A binder for this site had to cover a surface crowded with aspartate and glutamate, with a few nonpolar side chains exposed among them. Burying such a surface is costly, because carboxylates do not readily give up their water. The target was the acyl carrier protein of Phaeodactylum tricornutum, and the starting design was a helical minibinder of 86 residues. All structures were modelled and all binding effects predicted from them, with nothing measured.

Target sequence: MKDNFTRLQSIVGKQLGIDPSKVKLESDFGRELGADSLDVVELVMAIEDEFEVNIEDQSASQIATVQDVLNYLERN

Starting design: SPNWSPAERARRARDDLRRFRARLQNLLGGARRLAAEGPDLLDRVRRVLRALTDKFARRAVSPGVADRVRRLGAALWPKVQAVFAQ

The predicted pose of the binder on its target:
């Protein structure tokens, strides 16, 4: 699981233009990391590409934090 | 899988289109929020719409589904433009 978190930090850092080391498990994409609605669309696409998954729209709407993404990846 | 049965291919085609339609609705919602918040970001929405459409078309179960994905994406663009015109 550490590999997934590190990979996710890199994706989020690249997509949002922030230092990956500042991305924490509890980080909220919108409220804390400044992602707008289109940033979230792009993040979901990047995550799907990196982890080779298809994130359903209902699951994507429930994703608010980095931990939420990791939980999704562990269950799917 | 290249070995999907006809029924499995049909189910995956329906799922591909359902997921893409849902992603288009999310994108349109995002465009509405951006249009209300500030300057003209229409070109940014255009680029995201193209990237989303290309991704789904590239991964489509068949060329026919890819064509439908492209048509759905193209059909969304006038709706996005209308949002920014309001």
């Amino acid at each position: 699981m550490k590999d997934n978190f590190t990979r996710l930090q890199s994706i989020v850092g690249k997509q949002l233009g922030i230092d990956p080391s500042k991305v924490k498990l509890e980080s909220d994409f919108g409220r804390e990391l400044g992602a707008d609605s289109l940033d979230v669309v792009e993040l979901v696409m990047a995550i799907e590409d990196e982890f080779e998954v298809n994130i359903e729209d209902q699951s994507a709407s429930q994703i608010a934090t980095v931990q939420d993404v990791l939980n999704y990846l562990e269950r799917n | 899988s290249p070995n999907w049965s006809p029924a499995e291919r049909a189910r995956r085609a329906r799922d591909d289109l359902r997921r893409f339609r849902a992603r288009l609705q999310n994108l349109l919602g995002g465009a509405r929020r951006l249009a209300a918040e500030g300057p003209d970001l229409l070109d940014r929405v255009r680029r995201v719409l193209r990237a989303l459409t290309d991704k789904f078309a590239r991964r489509a179960v068949s060329p026919g589904v890819a064509d439908r994905v492209r048509r759905l994406g193209a059909a969304l663009w006038p709706k996005v433009q209308a949002v920014f015109a309001q």

The starting design could not be placed on the target with confidence. Each variant was made from the running best and compared with it, and every substitution refers to the binder.

When L52W was introduced in helix 2, the complex with the target was predicted to be weaker. Tryptophan is much bulkier than leucine, but neither design had a reliable pose, so no contact could account for the loss. Leu52 stayed.

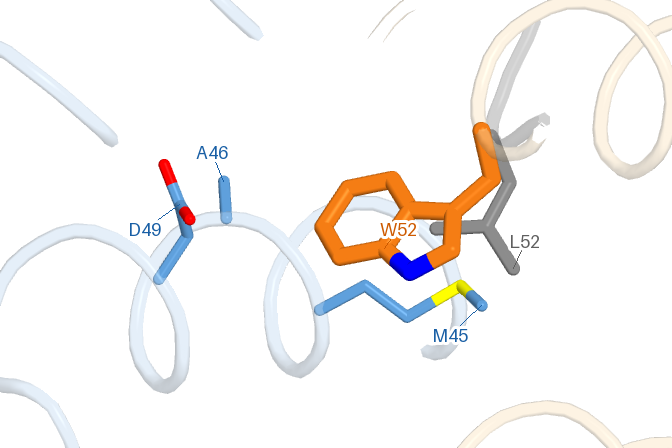
L52W, with the old binder laid onto the new pose, showing the old side chain in gray, the new one in orange and target Met45, Ala46 and Asp49 in blue. Only one of the repeated predictions is pictured each time, with dashes for its possible hydrogen bonds; some don't hold up in repeat predictions, and the text doesn't count them.

Of the two, the running best and the R23G variant, the better predicted binder was the running best. Both poses were uncertain. Glycine removed a positive charge from helix 1 and may also have loosened the helix, although this explanation rested on general chemistry alone.

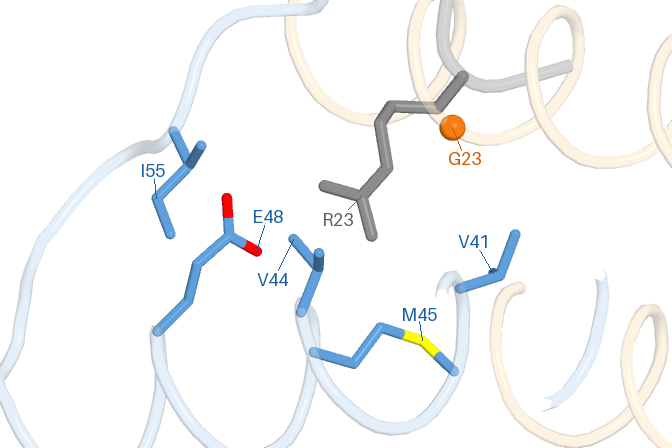
R23G beside target Val41, Val44, Met45, Glu48 and Ile55.

The short version for R44H: likely worse binding. A long, cationic side chain on helix 2 became a shorter, mostly neutral ring. Lost charge could matter against an acidic target, but there was still no dependable pose to check this against, and the starting design remained the running best.

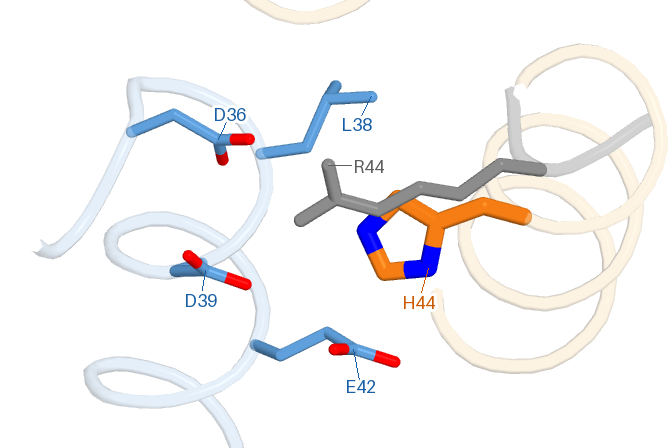
R44H beside target Asp36, Leu38, Asp39 and Glu42.

The binder was next modified through A51K, and its predicted affinity rose sharply. Whereas the alanine design had no settled position, Lys51 on helix 2 formed a salt bridge with target Glu42 and lay against target Met45. Lysine probably suited this spot because its amine could pair with the acid while its methylene groups covered the methionine. A51K was carried forward.

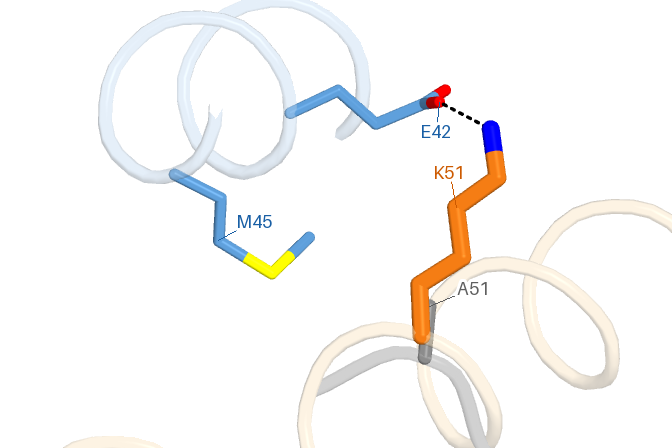
A51K beside target Glu42 and Met45.

The binder with G30I was a far stronger predicted hit than the running best. Gly30 on helix 1 had only grazed target Ser37, while isoleucine packed against both Ser37 and Leu38. Binder Val48 also gained contact with target Leu38, and binder Leu34 drew away from target Asp36. The likely benefit was nonpolar cover for an exposed leucine, perhaps with a steadier helix as well. G30I was kept alongside A51K.

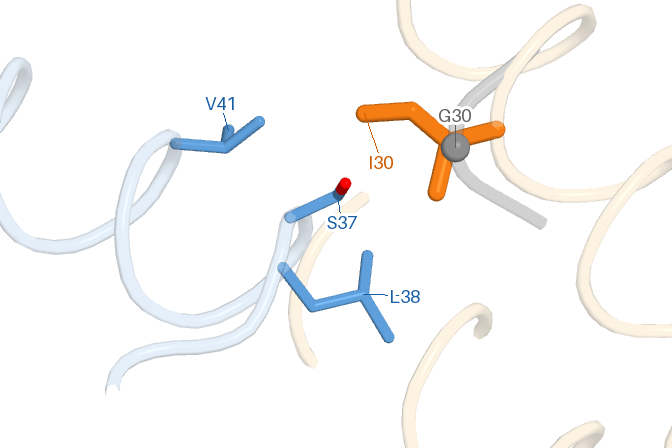
G30I beside target Ser37, Leu38 and Val41.

Against the target, the variant with I30E and R44K was predicted to perform far worse than the running best. Glu30 traded the isoleucine's packing for a hydrogen bond to target Ser37. Lys44 preserved the arginine's salt bridges with target Asp36 and Asp39 and its contact with Leu38, and binder Arg47 gained a salt bridge with target Glu42. The contacts pointed toward the new acid at position 30 as the problem, though neither substitution was tested alone.

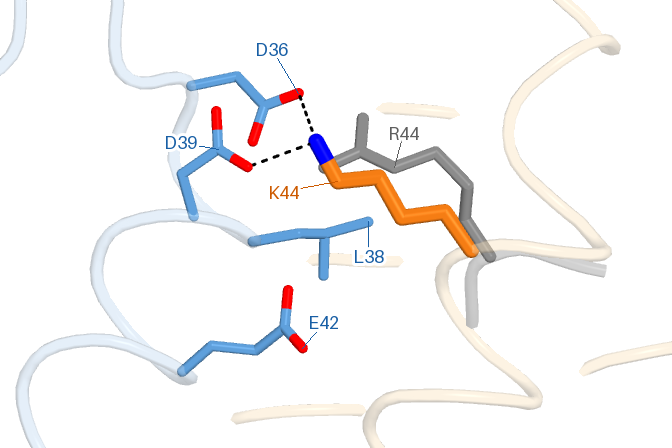
R44K beside target Asp36, Leu38, Asp39 and Glu42.

When R23A and R44M were introduced together, the modelled complex was much weaker. In the running best, binder Arg23 had paired with target Glu48, and binder Arg44 with target Asp36 and Asp39. Without these arginines the binder could no longer be positioned reliably. Losing charged anchors on both helices was a plausible cause, but their shares could not be separated.

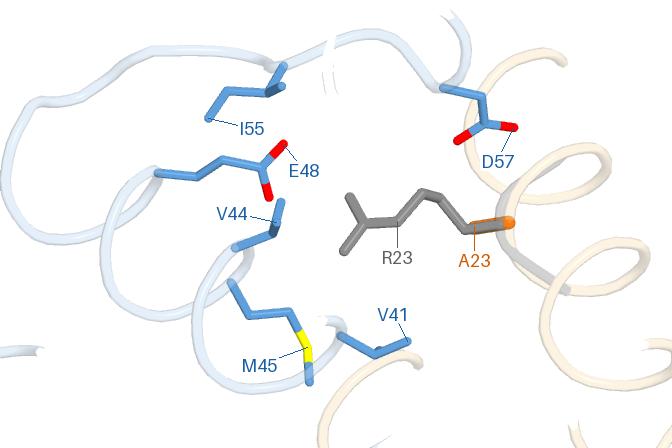
R23A, with the variant laid onto the earlier design's pose, beside target Val41, Val44, Met45, Glu48, Ile55 and Asp57.

Between the running best and the variant with L27K and R58K, the better predicted binder was the running best, by a wide margin. Leu27 on helix 1 had made only glancing contact with target Leu38, and Arg58 on helix 2 had formed a salt bridge with target Asp49. The variant had no trustworthy pose. A charge near the target's leucine may have been unwelcome, or lysine may have been a poor stand-in for Arg58.

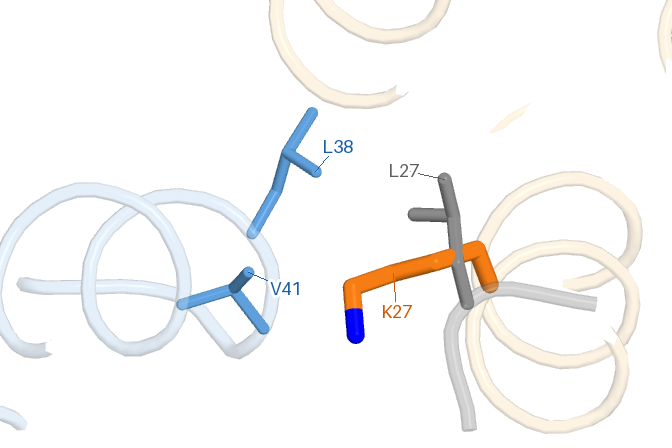
L27K beside target Leu38 and Val41.

The short version for A22H with K55V: likely worse binding. On helix 1, Ala22 had scarcely reached target Asp57, whereas histidine hydrogen-bonded to it and rested against it. On helix 2, Lys55 had lain across target Met45 and Glu48 and formed salt bridges with Glu48 and Asp49, whereas valine made no lasting contact.

Elsewhere, binder Arg19 gained a salt bridge with target Glu48, and binder Arg23 reached target Asp57 and the Ile55 backbone. Binder Val45 and Arg59 lost their respective contacts with target Leu38 and Asp49. The losses along helix 2 seemed to outweigh the gains along helix 1, and neither substitution was kept.

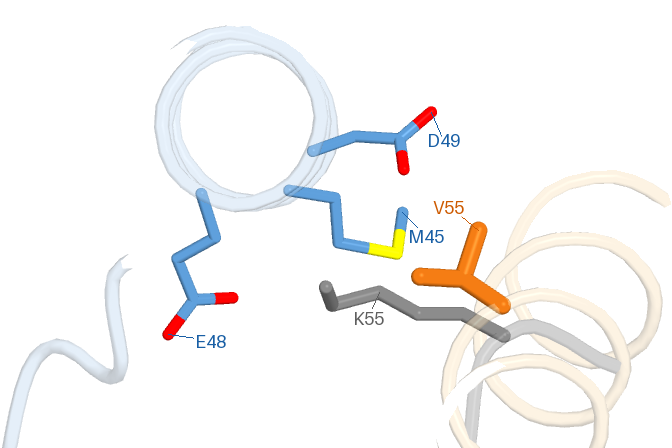
K55V beside target Met45, Glu48 and Asp49.

The binder was then modified through K55M, and its predicted affinity held about steady. Methionine gave up the lysine's salt bridges but packed against target Met45, Glu48 and Asp49. Binder Arg59 exchanged its salt bridge with target Asp49 for a hydrogen bond to the target's Val53 backbone. This suggested that position 55 could do without a charge if its side chain still reached the target. Lys55 stayed in the running best.

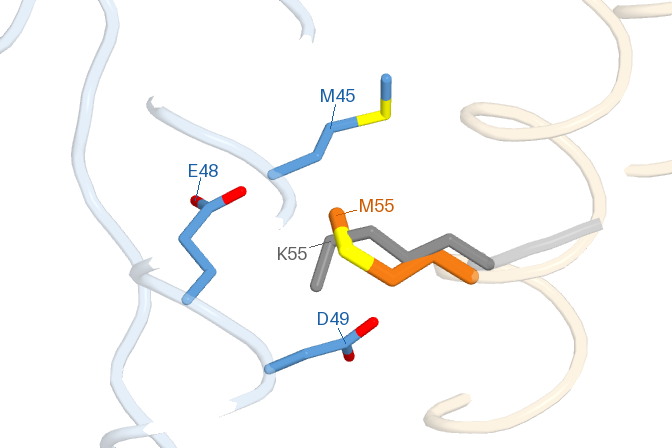
K55M beside target Met45, Glu48 and Asp49.

The binder with I30N was a far weaker predicted hit than the running best. Isoleucine had sat against target Ser37 and Leu38, while asparagine merely brushed these residues and Val41. As a lone substitution, it supported the inference that position 30 needed nonpolar bulk, which glycine, glutamate and asparagine all lacked.

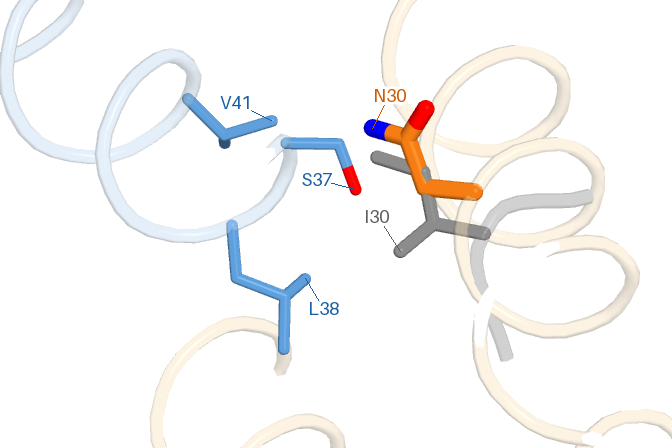
I30N beside target Ser37, Leu38 and Val41.

Against the target, the R59L variant was predicted to perform on par with the running best. Arg59 on helix 2 had formed a salt bridge with target Asp49, and leucine found no consistent partner. That bridge may have been dispensable because binder Lys55 and Arg58 already engaged the same aspartate. The substitution was not adopted.

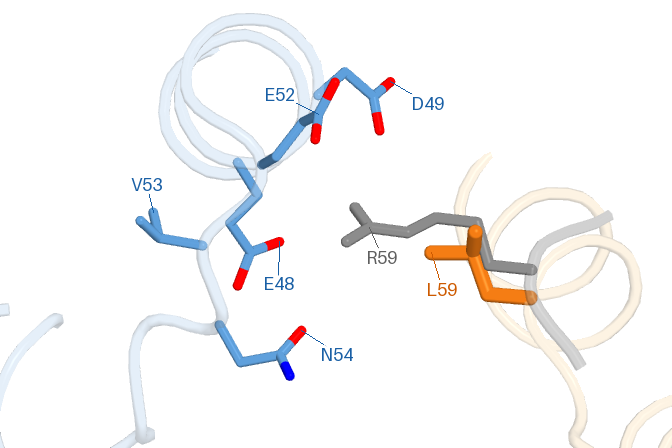
R59L beside target Glu48, Asp49, Glu52, Val53 and Asn54.

When V45T and K55H were introduced in helix 2, the complex was predicted to be tighter. Binder Thr45 kept only a trace of the valine's contact with target Leu38. His55 remained against target Met45 and replaced the lysine's salt bridges with hydrogen bonds to Glu48 and Asp49. Binder Arg59 also settled against target Glu48 and hydrogen-bonded to the backbone of Glu48 and Val53. A closer polar fit around the compact histidine was one plausible reason, but neither substitution could be credited alone. Both were carried forward.

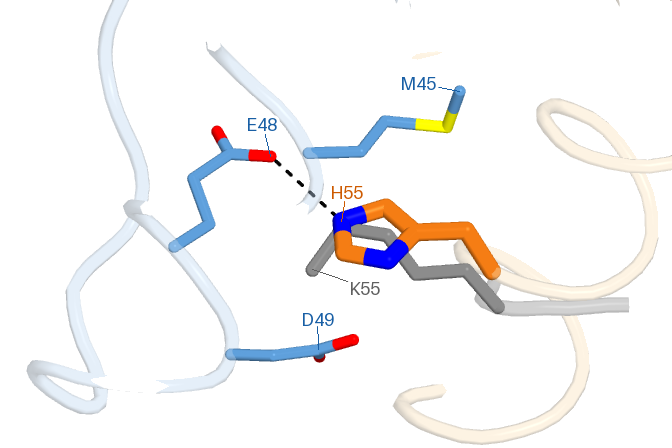
K55H beside target Met45, Glu48 and Asp49.

Of the two, the running best and the T45Y variant, neither was the clearly better predicted binder. Tyrosine restored the packing against target Leu38 that threonine had largely lost. It may have added little because other binder residues already surrounded that leucine. Thr45 stayed.

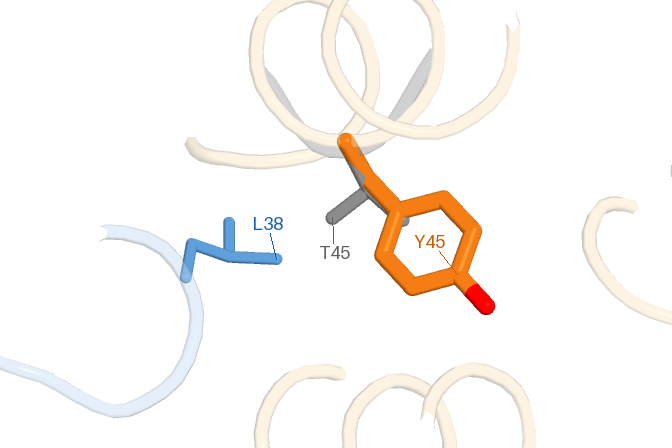
T45Y beside target Leu38.

The short version for R44M on its own: likely worse binding. Methionine retained the arginine's contact with target Leu38 but could not form its salt bridges with Asp36 and Asp39. This implied that the positive charge mattered, in agreement with the earlier R44H result, and Arg44 was retained.

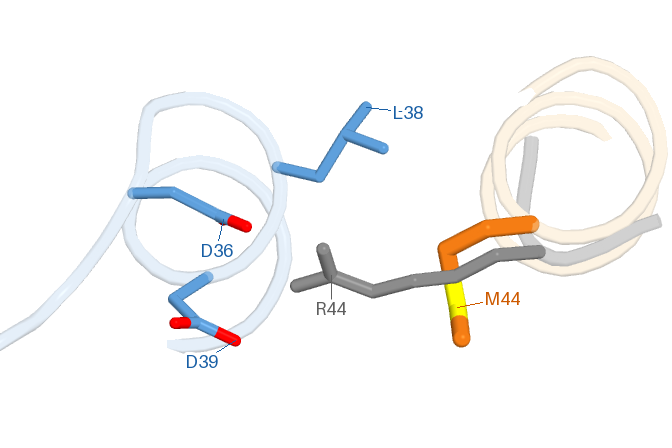
R44M beside target Asp36, Leu38 and Asp39.

The binder was modified through L52K and H55M together, and its predicted affinity fell steeply. Binder Leu52 and His55 had both rested on target Met45, with the histidine also hydrogen-bonding to Glu48 and Asp49. The variant's placement was too uncertain to assign contacts. Methionine had been tolerated at position 55 in an earlier background, so a buried charge at position 52 was the likelier cause, although losing the histidine may have contributed. Neither substitution was kept.

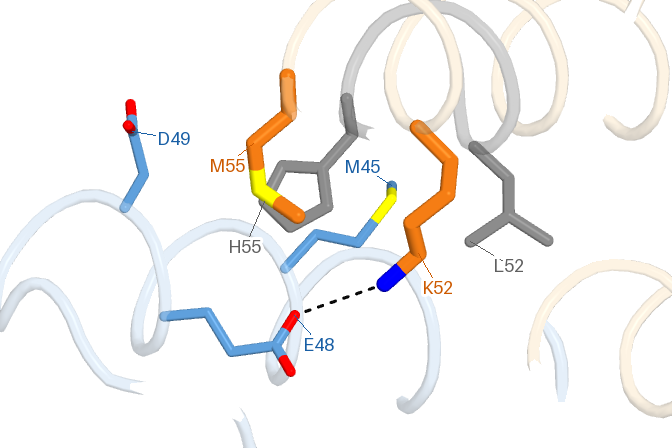
H55M and L52K beside target Met45, Glu48 and Asp49.

The best design overall carried G30I, V45T, A51K and K55H. It was predicted to bind far better than the starting design, and its interface was modelled with confidence.

Final design: SPNWSPAERARRARDDLRRFRARLQNLLGIARRLAAEGPDLLDRTRRVLRKLTDHFARRAVSPGVADRVRRLGAALWPKVQAVFAQ

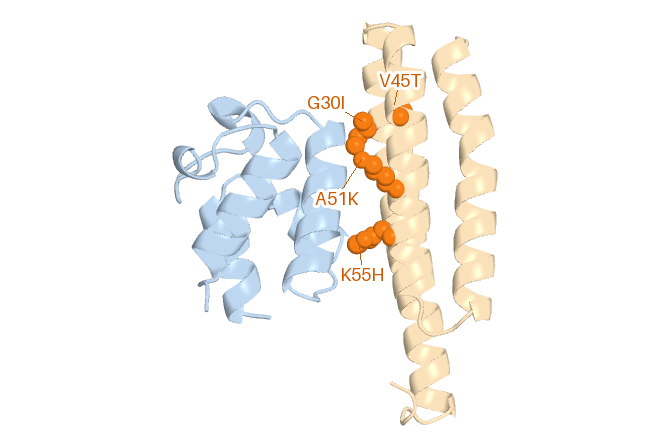
The whole final complex, with the target in pale blue, the binder in pale orange and the side chains that differ from the start as orange spheres.

The predictions favored a binder that covered the target's Leu38, Val41 and Met45 with nonpolar side chains and met the surrounding acids with cations or hydrogen-bond donors. Binder Ile30, Leu34, Val48 and Leu52 supplied the cover, with the clearest evidence for a bulky nonpolar residue at position 30. The best-supported charges were binder Lys51, facing target Glu42, and binder Arg44, facing target Asp36 and Asp39. Binder Arg23, opposite target Glu48, also appeared worth keeping. Binder Arg18 and Arg58 paired with target Glu56 and Asp49 respectively, but were never tested alone.

At binder position 55, the predictions favored a side chain able to reach target Met45 and the neighboring acids: lysine and methionine were comparable, and histidine did better in combination with Thr45. Binder positions 45 and 59 tolerated the single substitutions tried there. The changes to avoid were glycine or a polar residue at position 30, tryptophan at 52, and loss of the positive charge at 23, 44 or 51. On the weaker evidence of paired substitutions, the predictions also disfavored valine at 55 and lysine in place of the leucine at 27 or 52.